# Side-chain swaps in a minibinder against a NUDIX domain

The target was a NUDIX domain-containing protein from an Armatimonadota bacterium. Its site centered on an exposed, arginine-rich β-strand, with nearby loops and helices forming the rim.

Target sequence: MNDSPLPERPSARLLIVDQEHQAILLLRVNDPHLSARGDGRACWVTPGGGVDPGESFAQTAVRELWEETGLVAGRNAIIGGIVRDCRRVVPWGNPATPTQMLSIERYFAVRLLCAPSTVCDTNLVEGERAFICDYKWWTEAAIRSAADAGTDAFFPGDVPDYFTDAIAAASAASGV

Starting 70-residue binder: MSVEEILERLEEEVKEWLKSPDAKIEVFVEIDGKEYFLLRADKPDNDEEIDEAMDELEERIEEVKEEVKR

The two are predicted to dock like this:
């Protein structure tokens, strides 16, 4: 009972919504850990990243939005409500001596106030450039079709289930 | 860590997570490259609702154990 808790990794994730086309932005990554889980498939993740010391989830969402997409909260995008709070226990570390990690993930809806094309700017933040291969807007139907076809892997795997709530939360983020 | 150890440890931790006020959480576990949904808990207001969620989780854990064995 006094065993150490699972190592925790809190992260803020972003569901960036193109309202006109009802799509979200996903990043294609070639991270070796995800590539192994993707089993040869193209791997797509939500934008976002780990909470830094002293940050809240919301502060992390603002920072990661800028770092990965160039969007500035309060200028050309609005960070809206929380769509999901997920806890995932995943294998971590050396496959020969695997440990378990608790991934604590908070998903924020994001409403765009700019053209979606501005999000795919090639001027990526330096620390992320090595692993990010592509940006793509995905509809719910496209994700489900690609997952069924076995050509693409999505992290989180349940991301198509988020669409209705993400679109609603992004619309509500219009600030009335 | 074995599948049973992973699931037993997770069951203990979820009970603590459900004590968060106004929590809306979804809990998953990845086993052998496959992700399993375990629990969706909405706004548990008292110990009785937490106990109910834990009963659902216990049943779901047994289902996952059987699915993994196949």

All structures and outcomes came from computed models of the complex, and none was measured. Each round applied one or more swaps to the incumbent, the best design up to that point. Residues below belong to the binder unless labeled as the target's.

At the start, the binder's first strand paired through backbone hydrogen bonds with target D85, R87 and V89. Its first helix lay against target L6, R87, V89, Q100 and L102.

## The first strand and the loop before it

In the first round, the predicted effect of E26L on binding was unfavorable. E26 had paired with the target backbone at D85 and R87 and formed a salt bridge with target R84, though it lay near the like-charged target D158. With leucine, the binder could not be placed reliably, suggesting that the acid was worth more than the repulsion cost.

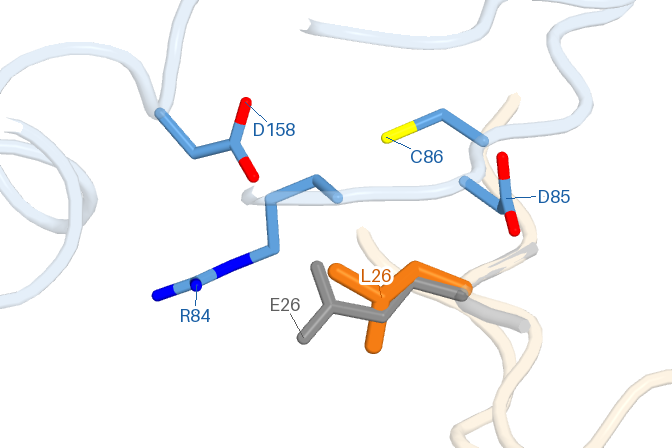
E26L beside target R84, D85, C86 and D158, with the old side chain gray, the new one orange and target residues blue. Each close-up shows one of several predicted models, with close polar atoms joined by dashes; the text counts only contacts that most of the models share.

Judged against the incumbent, the I25V+E26V variant had a looser predicted hold. I25 had only grazed target D85 and R87, while valine at 26 removed the charge facing target R84. Valine generally suits β-strands, but no dependable complex emerged, and the two swaps could not be separated here.

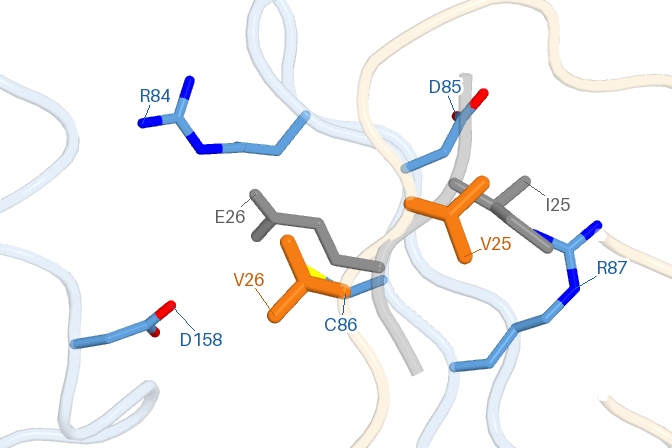
I25V+E26V near target R84, D85, C86, R87 and D158.

Binding was next evaluated for K24P+F28D, which helped in the model and became the incumbent. K24, in the loop, had scarcely reached target D85, whereas P24 made a backbone hydrogen bond to it. F28 had rested against target C86, R88 and D158. D28 kept the strand pairing and formed a salt bridge with target R88.

The binder also shifted, bringing E13 into a salt bridge with target R87, while E26 lost its bridge to target R84 and W17 left target L102. A stiffer loop and better charge matching were both plausible contributors.

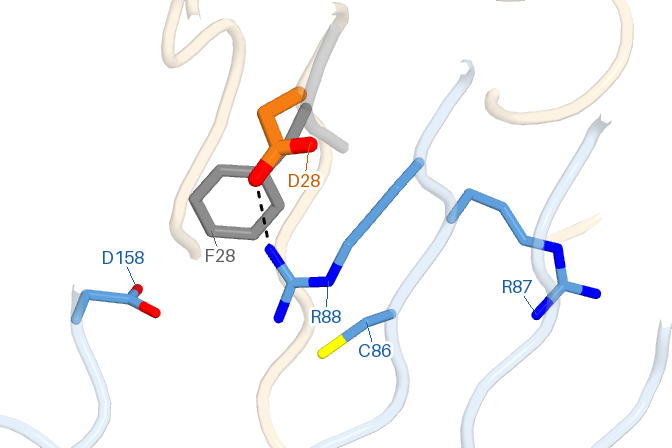
F28D among target C86, R87, R88 and D158.

Modeling suggested that, upon E26R, the binder lost affinity. In the shifted arrangement, E26 had bridged to target R88, hydrogen-bonded to target Y162 and touched target C86. Arginine left no trustworthy placement. Although it might have complemented target D158, repulsion from the nearby target arginines probably mattered more.

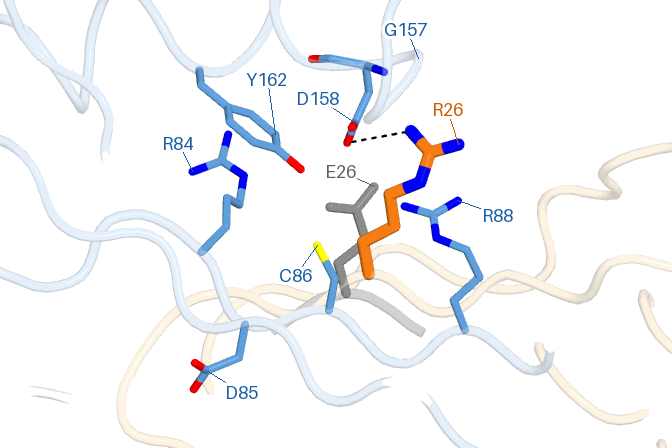
E26R surrounded by target R84, D85, C86, R88, D158 and Y162.

P24L was predicted to bind far more loosely than the incumbent. P24 had made the backbone bond to target D85 at the start of the pairing, and with leucine the model found no convincing complex. Proline's ring restricts the backbone and may have held the loop in a shape ready to pair.

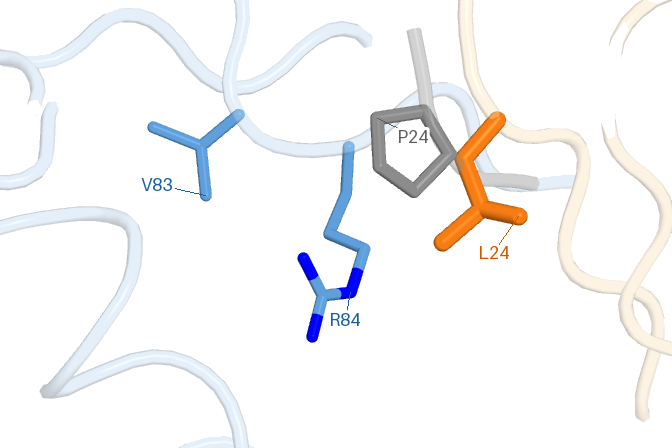
P24L next to target V83 and R84.

## The flanks of the paired strand

The computed effect of R40Q, on the second strand, was essentially null, and the swap was not kept. R40 had sat near the like-charged target R84, which glutamine only brushed, and E26 lost its contact with target C86. Removing this apparent repulsion brought no evident gain.

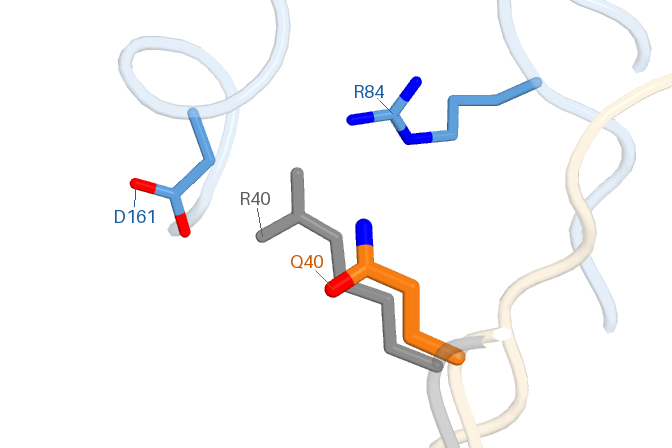
R40Q with target R84 and D161.

Relative to the incumbent, R9T+E30P had a much looser modeled hold. R9, on the helix, had only skimmed target S4, P5 and L6. E30 had bridged to target R37, lain against target P91 and paired with the backbone of target V89. The variant had no reliable placement. Proline lacks both the charge and the backbone NH, making it the likelier cause, though neither swap was tested alone.

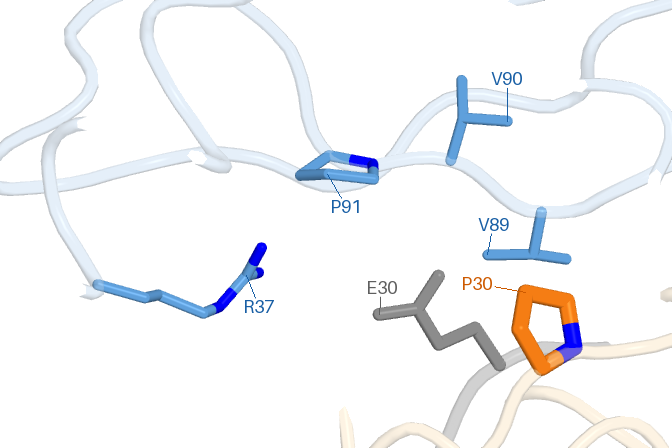
E30P near target R37, V89, V90 and P91.

R9V helped predicted binding and was carried forward. Where the long, charged arginine had made only glancing contacts, valine settled against target L6. A compact nonpolar side chain appeared to suit that leucine better.

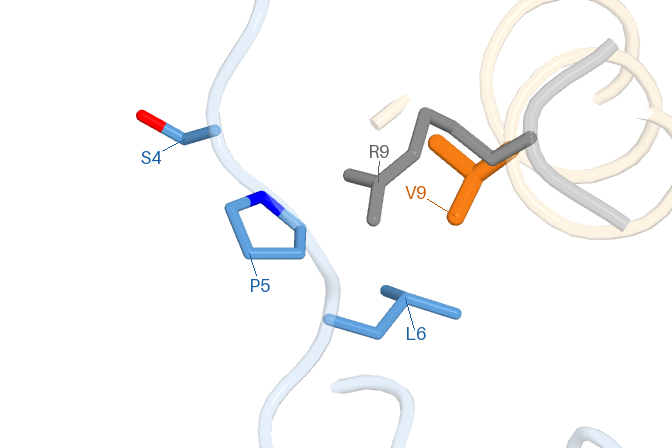
R9V facing target S4, P5 and L6.

## The loop and the center of the pairing

Upon P24L+E26R, the modeled binder lost much of its affinity. The pair removed both the proline that bonded to target D85 and the glutamate that engaged target R88 and Y162. No credible complex formed in the model, as with each swap separately.

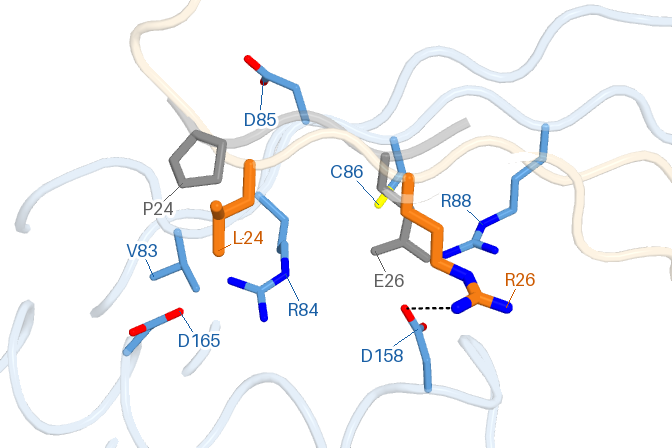
P24L+E26R beside target V83, R84, D85, C86, R88 and D158.

P24R+D28N probably bound far more loosely than the incumbent, according to the model. The loop again lost its proline, and asparagine, although close to aspartate in shape, lacked the charge for D28's salt bridge to target R88. The binder's position became uncertain, and either swap could have been responsible.

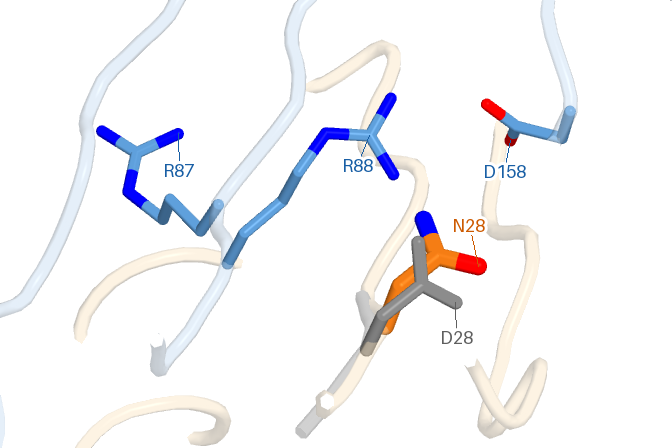
D28N with target R87, R88 and D158.

## Strand positions in and around the contact

The predicted effect of I31Y was favorable, and it joined the incumbent. Neither side chain, at the end of the first strand, touched the target consistently. Elsewhere, V9 gained contact with target P5, while R40 lost a salt bridge to target D161 and approached target R88. These contacts did not clearly explain the gain.

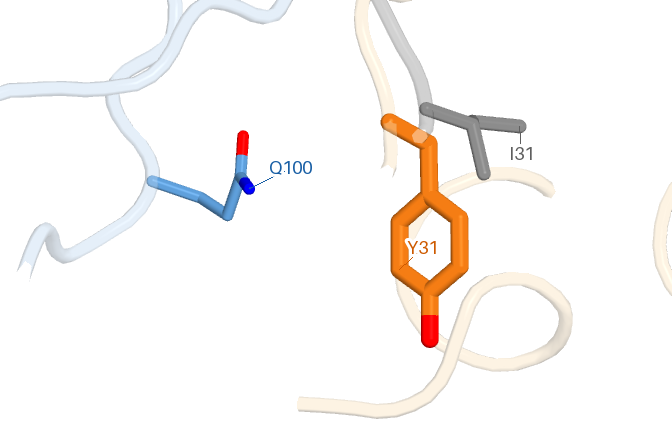
I31Y near target Q100.

Against the new incumbent, the computed hold of E26T+Y31R was looser. Threonine kept the backbone pairing and the contact with target C86, but lost E26's salt bridges, now to both target R84 and R88, and its hydrogen bond to target Y162. R31 merely grazed target Q100, and W17 lost a hydrogen bond to target D85. The result fitted a need for an acid at 26, though the swap at 31 may have contributed.

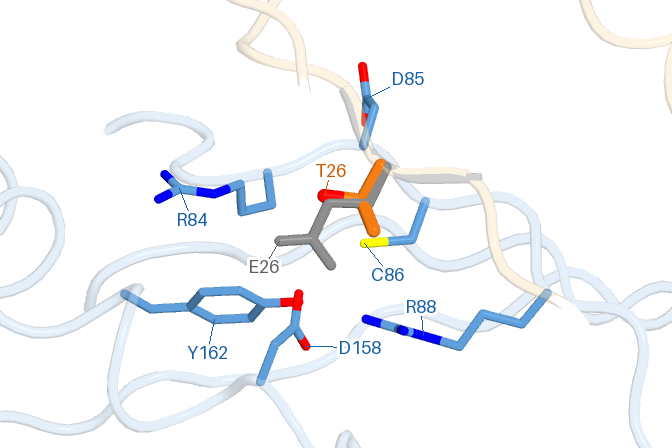
E26T among target R84, D85, C86, R88, D158 and Y162.

Evaluation of I25V+F37V indicated that it helped predicted binding, and both swaps were kept. Position 25 only brushed target D85 before and after, and position 37, on the second strand, made no lasting target contact. The interface offered no explanation, though the smaller side chains may have altered the binder's own packing.

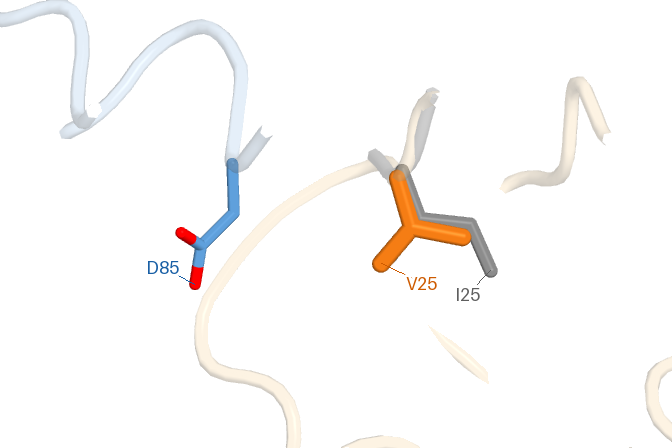
I25V next to target D85.

## The helix face and the adjoining strand

Modeling suggested that M1P+E13V cost the binder a great deal of affinity. M1 had lain against target L6, whereas proline only just reached target Q100. E13 had bridged to target R87 despite the nearby target E8, and valine touched target L102 instead. E26 also lost its bridge to target R84. The new nonpolar contact apparently did not offset these combined losses.

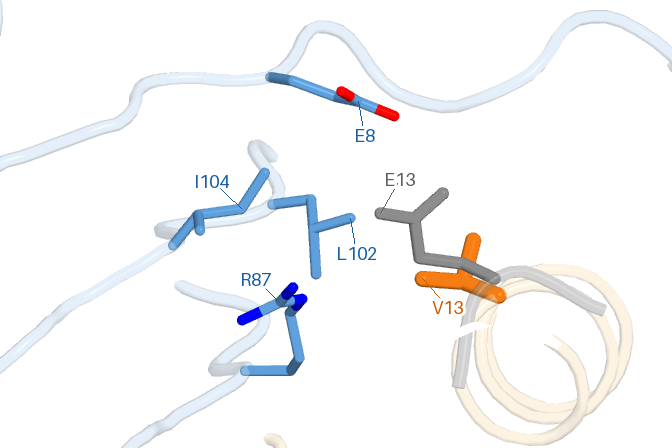
E13V with target E8, R87, L102 and I104.

Y31L was expected to bind far more loosely than the incumbent. Tyrosine had by then made slight contact with target Q100, and leucine made no consistent contact. E26 stopped packing against target R84 and C86, and D28 came near the like-charged target D158, although R40 regained its bridge to target D161. So large a loss from so little direct contact suggested an indirect effect on how the strand sat.

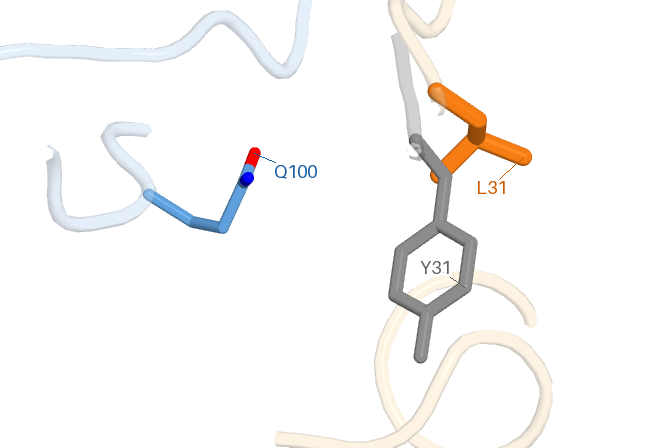
Y31L near target Q100.

The modeled effect of E13V+E26V was strongly unfavorable. Together the swaps removed the acids that bridged to target R87 from the helix and to target R84 and R88 from the strand. No dependable placement remained, consistent with a basic surface that was poorly served by nonpolar replacements.

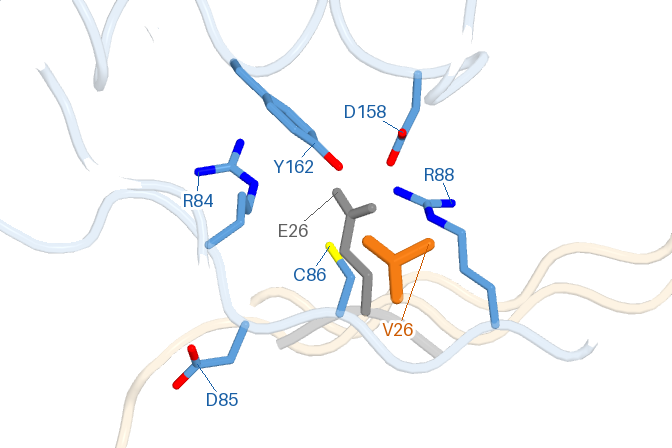
E26V beside target R84, D85, C86, R88, D158 and Y162.

Compared with the incumbent, L10A had a much looser predicted hold. Leucine had packed against target V89, which alanine hardly reached. E30 also lost its salt bridge to target R37, and small new contacts with target V90 and Q100 did not compensate. The helix probably needed a sizable nonpolar side chain here to stay seated.

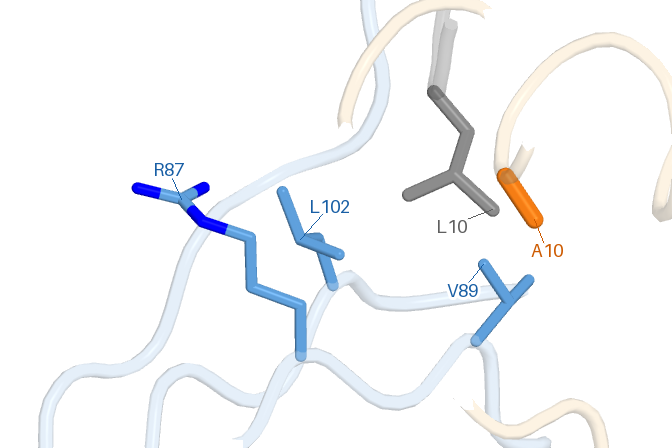
L10A facing target R87, V89 and L102.

E30Q hurt computed binding. Glutamine preserved the backbone bond to target V89 and lay against target V90 and P91, but lost the salt bridge to target R37. At the strand's other end, A23 and E26 lost their packing on target R84, and E26 its bridge. Because the two side chains are similar in size, the loss pointed to charge.

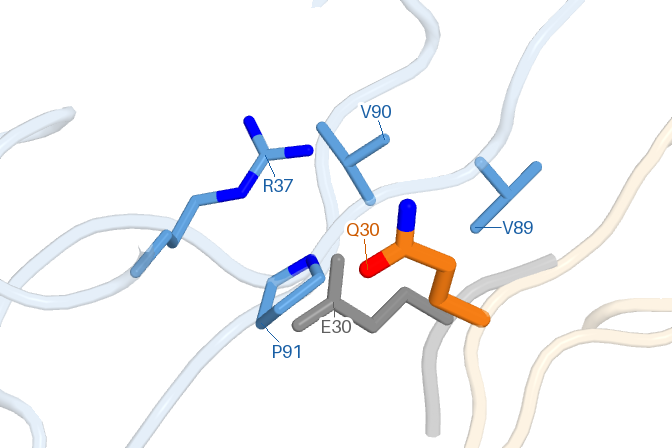
E30Q near target R37, V89, V90 and P91.

## The resulting design

The best design overall carried R9V+K24P+I25V+F28D+I31Y+F37V. It was predicted to bind far better than the starting design, and its interface was modeled with confidence.

Final sequence: MSVEEILEVLEEEVKEWLKSPDAPVEVDVEYDGKEYVLLRADKPDNDEEIDEAMDELEERIEEVKEEVKR

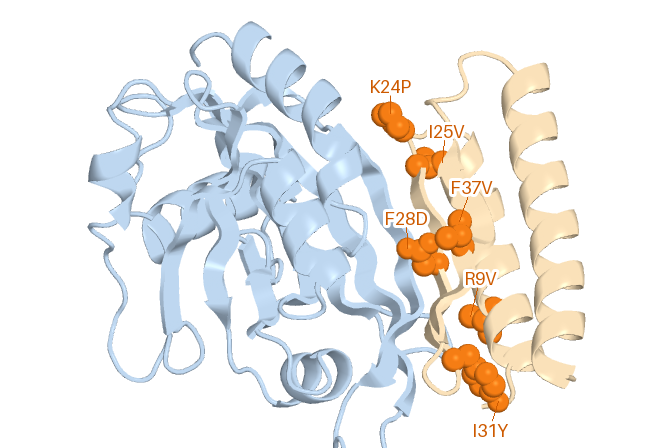
The whole final complex, with the target pale blue, the binder pale orange and the side chains that differ from the start as orange spheres.

## What this target wants from a binder

The predictions favored a strand paired with the backbone of target D85, R87 and V89, presenting acids to the surrounding arginines. E26 faced target R84, R88 and Y162, D28 faced target R88, and E30 faced target R37, with E13 reaching target R87 from the helix. Evidence was most direct for E26 and E30, since D28 and E13 were changed only alongside other swaps.

The models also favored proline at 24 leading into the strand, and nonpolar helix residues, with V9 against target L6 and L10 against target V89. Tyrosine at 31 and the valine pair at 25 and 37 were preferred for reasons the contacts left unclear.

The predictions argued against neutralizing the interface acids or reversing the charge at 26, even with target D158 close by. They also disfavored replacing P24, shrinking L10, putting leucine at 31 and, less certainly, placing proline at 30 within the paired strand.